# Fitting an antibody Fv to the N-terminus of a FeoA domain

A histidine on a short helical turn, just past the start of the chain, was the landmark of this site. The target was a FeoA domain-containing protein from Desulfovibrionales, and the binder was an antibody Fv. All structures and changes in binding here came from computation, not experiment.

Target sequence: MGAYPLNHFPSGSKVTISSLNAGNGARSKLYAMGLTPGTSIEITSCGGGPCRMKVRNSELVLGQGLASKILAFSSE

Starting Fv: VH: EVQLQESGPSLVKPSQTLSLTCSVTGDSITSSFWSWIRKFPGNKLEYMGYISYSGSAYYHPSLKSRISITRDTSKNQYYLQLNSVTTEDTATYYCARDDLNYWGQGTSVTVSS VL: DIVLTQSPATLSVTPGDSVSLSCRASQSVGTLLHWYQQKSHESPRLLIKYASTRVSGIPSRFSGSGSGTDFTLSINSVETEDFGMYFCQQSFTLPNTFGGGTKLEIK

Here is the predicted structure of the unmutated complex.
């Protein structure tokens, strides 16, 4: 029930962004991708390589570095 | 019927390493996030860190240089190791599942000469 | 770190009184704030999750409200088994943090 880094959730997780633990540069990059607090994400894979996810019917791929800056909690 | 139980020493000398075990029954440690929390004298609670589904760990920044959280999936156990303890580490240590609705009974640890 | 400030530190009441316990966060935690009860020699017990959702098995006299930075735990008609410590906890960001607690004691 807590918020965790996005890359710590198992594949198939449905989560909601609570906050971005990022500096201004990374925050701007994530915002430009539509990854803002309140956004729903379905994680399709994140096993040590890039994190793949579905957001608003689009697929995104983030490296571990950016994925770790997103705090999210389970939507279920 | 998830149950957690802490085990380990009740007395540790300063500069030594505190090692605690959390034994979990009724749930798999690969199916959740698992935490260590401690309660100091005076009723102050501190979230120490967690271990994730895949075995990745998070540590409180103030402890990061001396804490380790690990697991053994074959024993369904996870562990706390806290190096270089001082009397400031005297506390009751709890293991807990992600939702913090399932806690162990707590184990009292005193750091004293 | 997000600091949670609980007030009052101690609340002395007679059984049957209704009380409100305050938790204030140093920055918004949305609704990711939770309430725990801890009696002497026991582990913490989750009462309220997500600011206002009562956990299964918790008596209906417990309720929570608030969002953002100001949160309240209410106990309607305190019973003798309710005396003990109450903590708020935020899980909005890491590290998770707890409030300093409110001691509910018999007058």
């Amino acid at each position: 029930m807590g918020a965790y880094p996005l890359n710590h959730f198992p594949s198939g997780s449905k989560v909601t962004i609570s906050s971005l633990n990022a500096g201004n540069g990374a925050r701007s990059k994530l915002y430009a991708m539509g990854l803002t607090p309140g956004t729903s994400i379905e994680i399709t894979s994140c096993g040590g390589g890039p994190c793949r996810m579905k957001v608003r019917n689009s697929e995104l791929v983030l490296g571990q570095g950016l994925a770790s800056k997103i705090l999210a909690f389970s939507s279920e | 019927e998830v149950q957690l139980q802490e085990s380990g020493p009740s007395l540790v000398k300063p500069s030594q390493t505190l090692s605690l075990t959390c034994s979990v029954t009724g749930d798999s440690i690969t199916s959740s996030f698992w935490s260590w929390i401690r309660k100091f004298p005076g009723n102050k609670l501190e979230y120490m860190g967690y271990i994730s589904y895949s075995g990745s760990a998070y540590y409180h920044p103030s402890l990061k240089s001396r804490i380790s959280i690990t697991r053994d999936t074959s024993k369904n156990q996870y562990y706390l190791q806290l190096n270089s303890v001082t009397t400031e580490d005297t506390a009751t240590y709890y293991c807990a599942r992600d939702d913090l609705n399932y806690w162990g009974q707590g184990t009292s640890v005193t750091v004293s000469s | 770190d997000i600091v949670l400030t609980q007030s009052p530190a101690t609340l002395s009441v007679t059984p049957g009184d209704s009380v409100s316990l305050s938790c204030r966060a140093s920055q918004s935690v949305g609704t990711l704030l939770h309430w725990y009860q801890q009696k002497s020699h026991e582990s913490p017990r989750l009462l309220i999750k997500y600011a206002s959702t009562r956990v299964s098995g918790i008596p209906s006299r417990f309720s929570g409200s608030g969002s953002g930075t100001d949160f309240t735990l209410s106990i309607n008609s305190v019973e003798t088994e309710d005396f003990g410590m109450y903590f708020c906890q935020q899980s909005f960001t890491l590290p998770n943090t707890f409030g300093g607690g409110t001691k509910l004691e018999i007058k």

Numbering ran sequentially along each chain. The heavy chain faced target Tyr4, His8, Phe9 and Pro10, while the light chain met the target's first few residues, Ser18, Ser19 and Phe73. Each mutant was compared with the baseline, the best design up to that point.

## The His8 patch and the CDR3 loops

Heavy-chain Y50F vs. the baseline: much weaker predicted binding. In CDR-H2, tyrosine had lain against target Tyr4 and His8 and hydrogen-bonded to His8. Phenylalanine kept the packing but could not make the bond. Heavy-chain Ser52 picked up a bond to His8 while Ser56 lost touch with it, so the tyrosine hydroxyl was probably hard to replace.

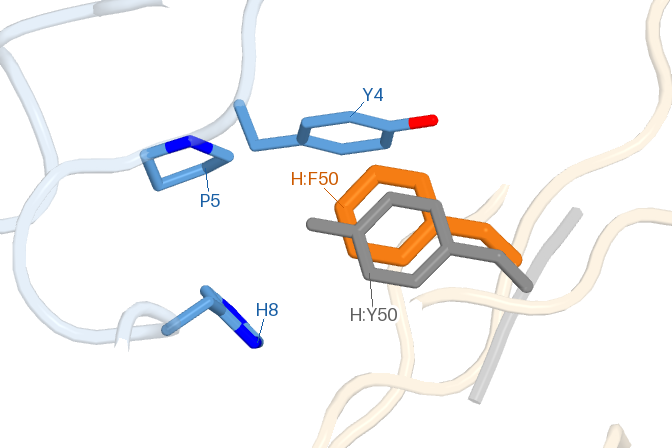
Heavy-chain Y50F beside target Tyr4, Pro5 and His8, with the old side chain gray, the new one orange and the target's residues blue. Dashes in these pictures mark polar contacts in a single prediction; some don't hold up in repeat predictions, and the text doesn't count them.

Next came heavy-chain D99W, in CDR-H3. Predicted outcome: loss of affinity. Aspartate had only grazed target Met1, and tryptophan merely brushed Met1, Ser74 and Glu76. The large ring apparently found no pocket to fill.

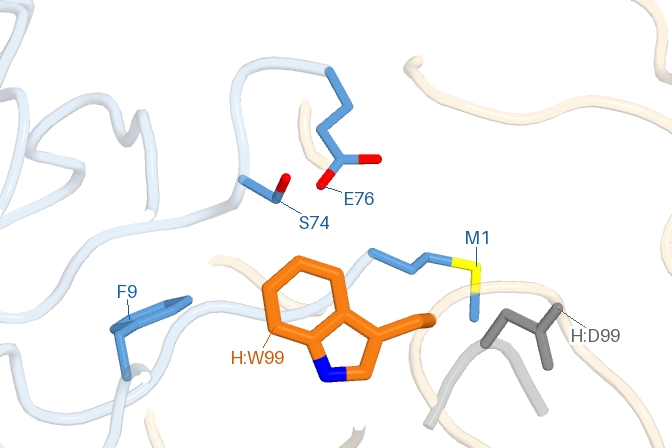
Heavy-chain D99W with target Met1, Phe9, Ser74 and Glu76.

The heavy-chain F33L mutation seemed to do little to predicted binding. This CDR-H1 phenylalanine had touched target Tyr4, His8 and Phe9, whereas leucine reached only Tyr4. The contacts did not explain why that cost so little.

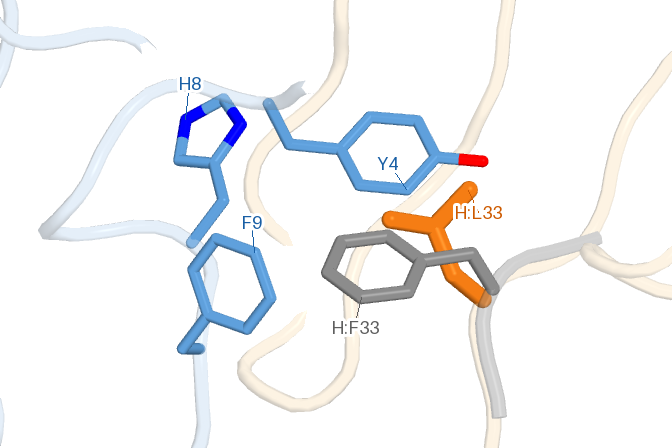
Heavy-chain F33L with target Tyr4, His8 and Phe9.

Light-chain L94Y rendered the binder less potent at binding the target in the prediction. Leucine in CDR-L3 had rested on target Pro5. Tyrosine added Ala3, Tyr4 and Leu71, plus a hydrogen bond to the Ala3 backbone. More contact was no advantage, for reasons the contacts left unclear.

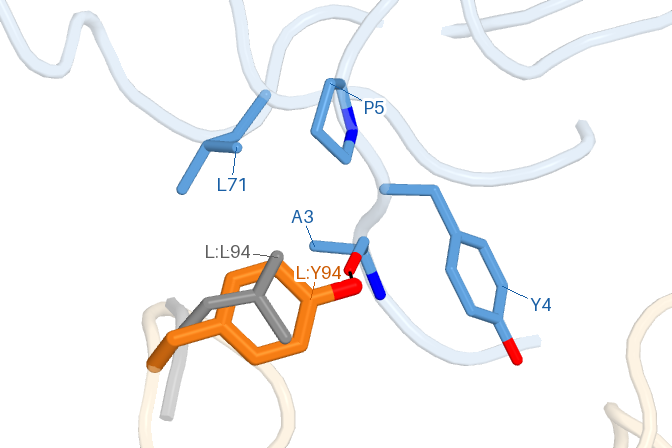
Light-chain L94Y with target Ala3, Tyr4, Pro5 and Leu71.

For the mutant carrying heavy-chain D99P with light-chain S91T and N96Y, predicted association was favored over the baseline. Proline settled against target Met1, and threonine preserved serine's contact with Gly2 and its backbone bond to Ala3. Where asparagine had made no lasting contact, tyrosine covered target Gly2 and Ala3 and bonded to the Ala3 backbone. Such small residues leave the main chain accessible to a ring, though no single mutation could take the credit. All three entered the baseline.

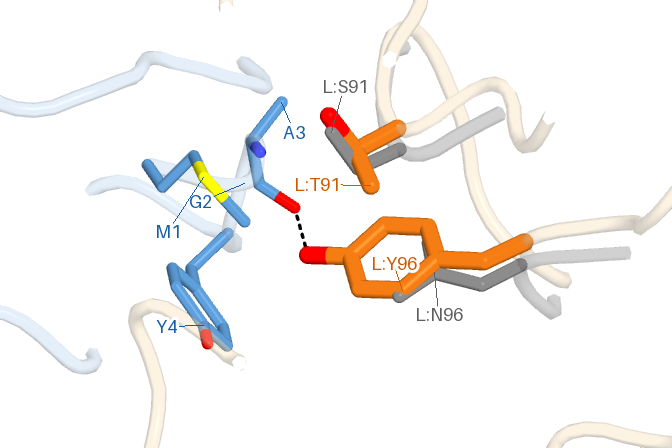
Light-chain S91T and N96Y with target Met1, Gly2, Ala3 and Tyr4.

## CDR-H2 and the light-chain contacts

The mutant with heavy-chain Y50Q and light-chain K49R and F92G was expected to bind far less avidly than the baseline. No reliable complex emerged, so its contacts were unknown. The original residues had engaged target Tyr4 and His8, Met1, and Ser18 and Ser19, respectively, so three parts of the interface changed at once.

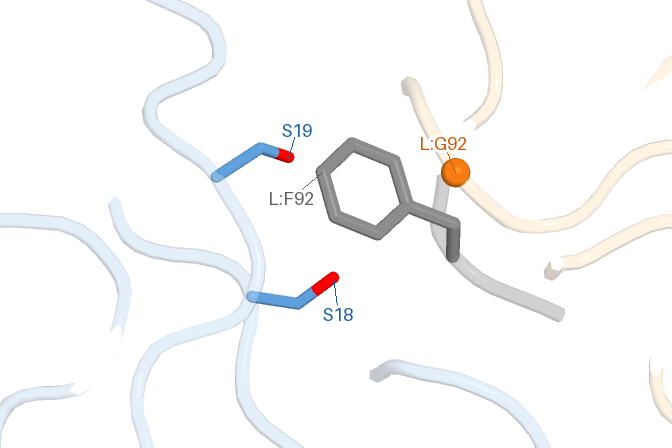
Light-chain F92G with target Ser18 and Ser19.

Heavy-chain Y53D vs. the baseline: weaker in the model. In this baseline, the tyrosine lay against target Phe9 and Pro10 and bonded to the Phe9 backbone. Aspartate only skimmed His8 and Pro10. A charged group was plausibly a poor match for this nonpolar edge.

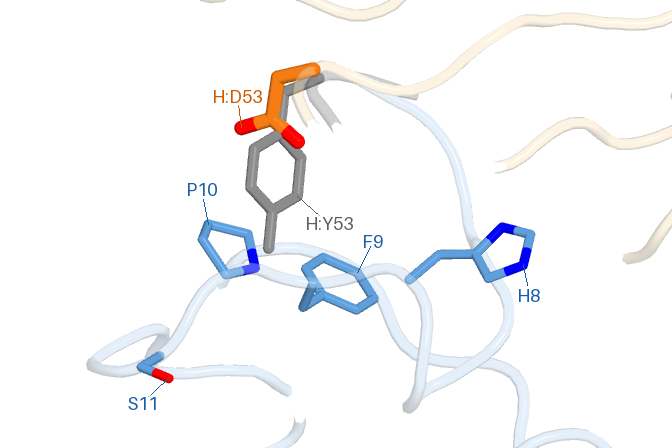
Heavy-chain Y53D with target His8, Phe9, Pro10 and Ser11.

Another mutant combined heavy-chain F33Y and Y53V with light-chain Y96L. Predicted outcome: a large loss of affinity. The Fv could not be placed with confidence. Both heavy-chain rings touching target Phe9 had changed, along with the light-chain ring over Gly2 and Ala3, so the blame could not be divided.

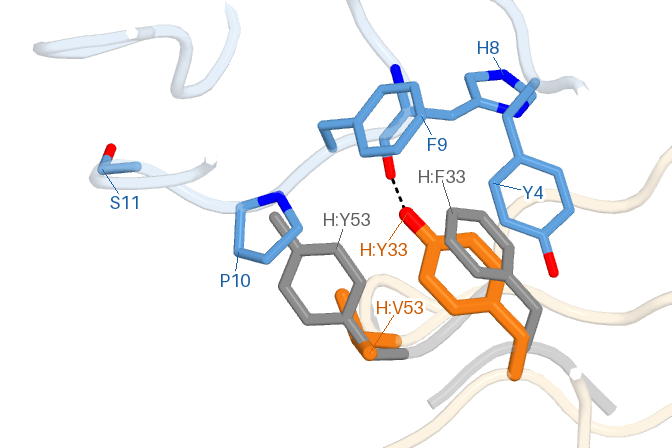
Heavy-chain F33Y and Y53V with target Tyr4, His8, Phe9, Pro10 and Ser11.

Heavy-chain S54G and P99D with light-chain T91V and Y96N seemed to leave predicted binding about where it was. The two reversions gave up the firm contacts with target Met1, Gly2 and Ala3 that those positions had gained. Valine kept threonine's contacts, as a bond between backbones needs no hydroxyl, and heavy-chain position 54 stayed clear of the target. What offset the losses was not evident, and the baseline stood.

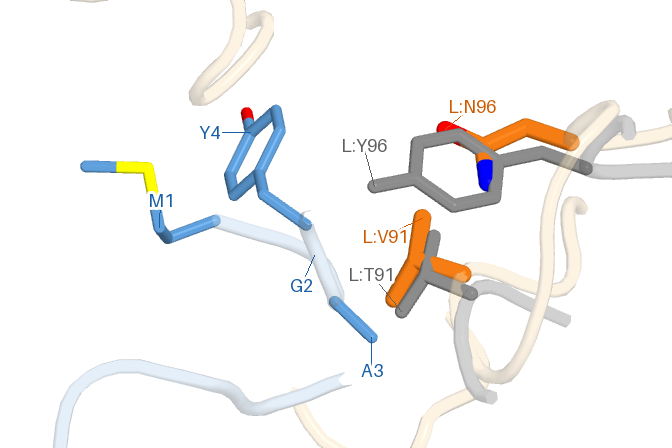
Light-chain T91V and Y96N with target Met1, Gly2, Ala3 and Tyr4.

Heavy-chain Y53W and P99G with light-chain T91N made the binder a less potent partner in the model. Tryptophan kept target Pro10 but lost Phe9, including the backbone bond. Glycine made only glancing contacts, and light-chain Tyr50 came away from target Met1, while asparagine held on to Gly2 and Ala3. Loosening at either Phe9 or Met1 could have been responsible.

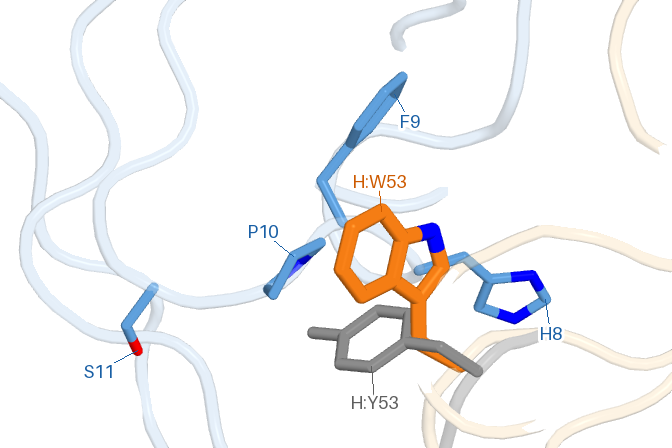
Heavy-chain Y53W with target His8, Phe9, Pro10 and Ser11.

With heavy-chain Y50Q and Y53R plus light-chain H34L, predicted association was strongly disfavored relative to the baseline. The binding mode was too uncertain to read. Gone were two tyrosines that had bonded to target His8 and Phe9, and a CDR-L1 histidine that had touched Met1. The result fitted a need for heavy-chain Tyr50 without isolating it.

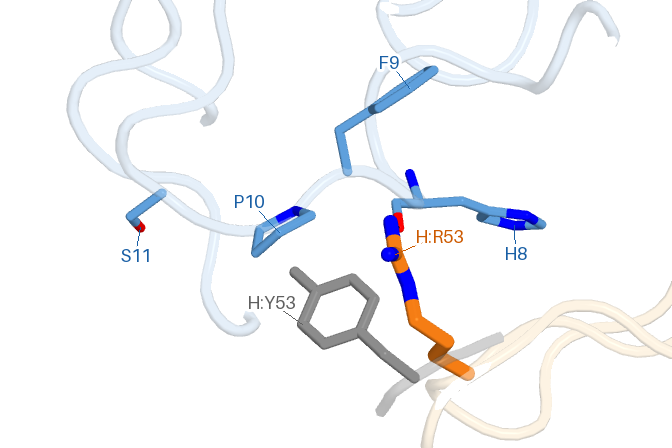
Heavy-chain Y53R with target His8, Phe9, Pro10 and Ser11.

The mutant with heavy-chain Y53P, S54G and A57P and light-chain S52T was expected to bind more avidly than the baseline. The contacts did not show why. Heavy-chain Pro53 gave up the bond to target Phe9 and only brushed His8 and Pro10, position 57 still just grazed His8, and the other two sites made no lasting contact. Prolines and a glycine may have favored a suitable CDR-H2 shape. All four mutations were carried forward.

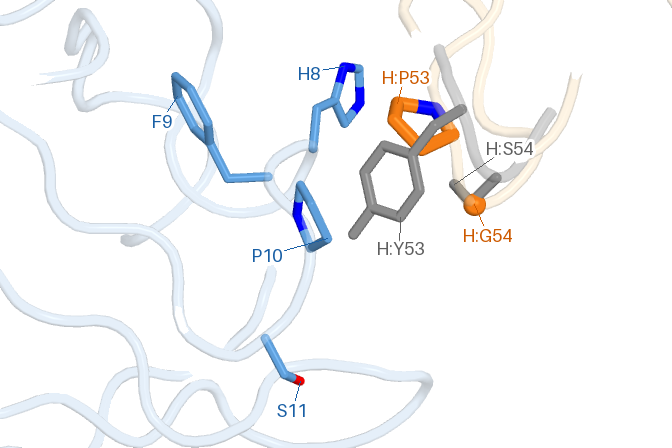
Heavy-chain Y53P and S54G with target His8, Phe9, Pro10 and Ser11.

## Around target Met1 and Tyr4

Heavy-chain L100G vs. the baseline: stronger predicted binding. Neither leucine nor glycine made steady contact with the target. However, heavy-chain Asp98 gained bonds to the backbone of target Met1 and Gly2, and light-chain Leu46 closed against Met1. Removing the side chain probably let CDR-H3 settle around the N-terminus. This mutant became the baseline.

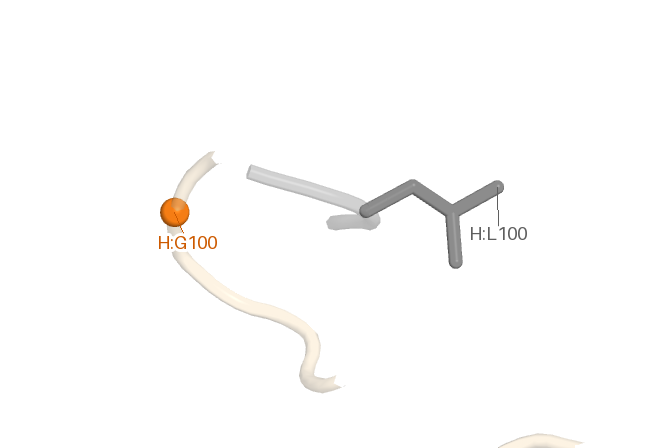
Heavy-chain L100G, with the old binder laid onto the new pose and no target residue near enough to draw.

Then came heavy-chain Y50L with light-chain K49M and Y50W. Predicted outcome: a steep drop in affinity. Leucine kept target Tyr4 but lost His8 entirely. Both new light-chain residues touched target Met1, but tryptophan lacked tyrosine's contact with Phe73. Elsewhere, the light chain gained target Ser19 and Leu71, while heavy-chain Phe33 lost Phe9 and Asp98 lost its Gly2 bond. Given Y50F, the missing His8 bond was a likely contributor.

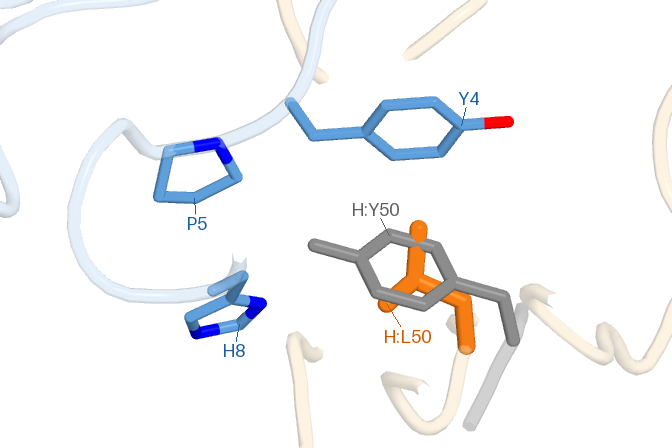
Heavy-chain Y50L with target Tyr4, Pro5 and His8.

Light-chain Y50M appeared to make no real difference to predicted affinity and was not kept. The CDR-L2 tyrosine had bridged target Met1 and Phe73, while methionine touched only Phe73. A flexible nonpolar side chain apparently sufficed here.

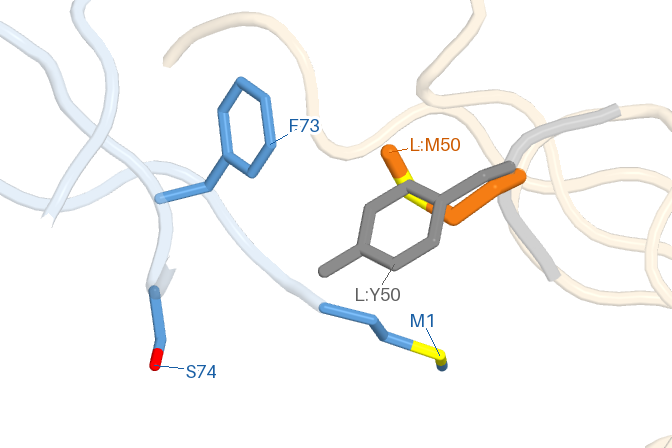
Light-chain Y50M with target Met1, Phe73 and Ser74.

Heavy-chain D98G left the modelled binder neither more nor less potent, so the aspartate stayed. It had bonded to target Tyr4 and the backbone of Met1 and Gly2, whereas glycine only skimmed Tyr4. Heavy-chain Pro99 and Asn101 moved against target Met1, and light-chain His34 bonded to its backbone, perhaps compensating. Burying a carboxylate also costs energy, so those bonds may have been worth less than they looked.

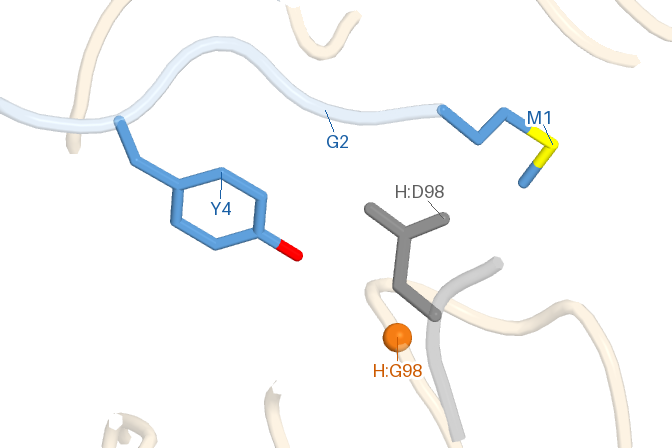
Heavy-chain D98G with target Met1, Gly2 and Tyr4.

When heavy-chain F33L was tried on this baseline, predicted association was strongly disfavored. As before, leucine kept target Tyr4 and lost His8 and Phe9, yet the starting Fv had tolerated that. The remodelled CDR-H2, without its Tyr53 against target Phe9, may have left the patch more dependent on this ring, although other positions had changed too.

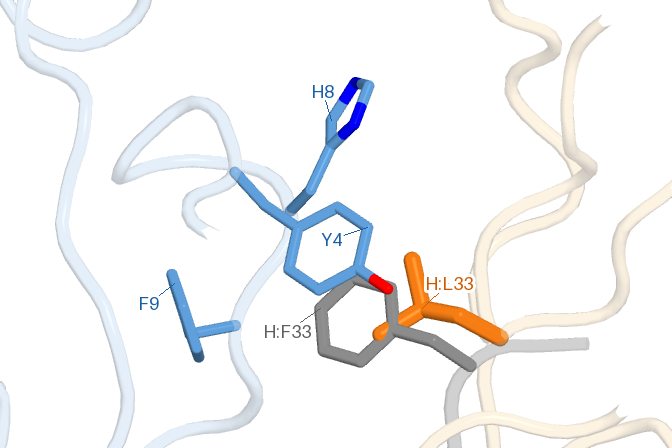
Heavy-chain F33L with target Tyr4, His8 and Phe9.

The mutant with light-chain Y96L was expected to bind less avidly than the baseline. Tyrosine had covered target Gly2, Ala3 and Tyr4 and bonded to the Ala3 backbone. Leucine only brushed Gly2 and Ala3, though light-chain Leu32 gained target Ser18. Tyrosine's reach and hydroxyl probably mattered here, even though an earlier combination had tolerated asparagine.

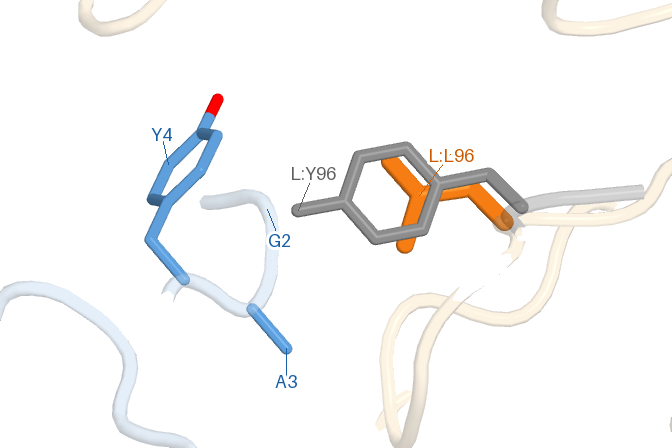
Light-chain Y96L with target Gly2, Ala3 and Tyr4.

## What the site asked of a binder

The best design carried heavy-chain Y53P, S54G, A57P, D99P and L100G with light-chain S52T, S91T and N96Y. It had a confidently modelled interface and was predicted to bind far better than the starting Fv.

Final Fv: VH: EVQLQESGPSLVKPSQTLSLTCSVTGDSITSSFWSWIRKFPGNKLEYMGYISPGGSPYYHPSLKSRISITRDTSKNQYYLQLNSVTTEDTATYYCARDPGNYWGQGTSVTVSS VL: DIVLTQSPATLSVTPGDSVSLSCRASQSVGTLLHWYQQKSHESPRLLIKYATTRVSGIPSRFSGSGSGTDFTLSINSVETEDFGMYFCQQTFTLPYTFGGGTKLEIK

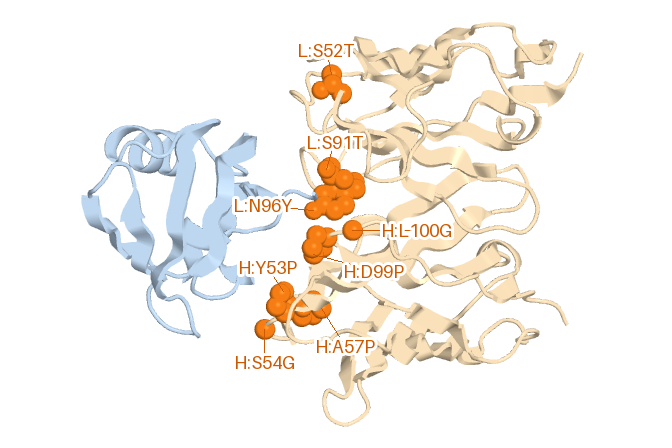
The whole final complex, with the target pale blue, the binder pale orange and side chains that differ from the start as orange spheres.

Above all, the predictions favored heavy-chain Tyr50, with its ring against target Tyr4 and His8 and its hydroxyl bonded to His8. Every mutant lacking it fared far worse. In the improved background, they also favored heavy-chain Phe33 across target Tyr4, His8 and Phe9, and light-chain Tyr96 along the N-terminal backbone.

Near target Met1, they favored a compact CDR-H3 with glycine at heavy-chain position 100. The proline-rich CDR-H2 was supported only as part of a combination. Light-chain position 91 kept its backbone bond to target Ala3 with every side chain tried, and light-chain Phe92 met Ser18 and Ser19 but was never tested alone. Heavy-chain Asp98 and light-chain Tyr50 each tolerated a substitution.

The predictions argued against tryptophan at heavy-chain 99, aspartate at heavy-chain 53, tyrosine in place of light-chain Leu94 and leucine at light-chain 96. They also warned against assuming that a mutation tolerated in one baseline would be harmless in the next.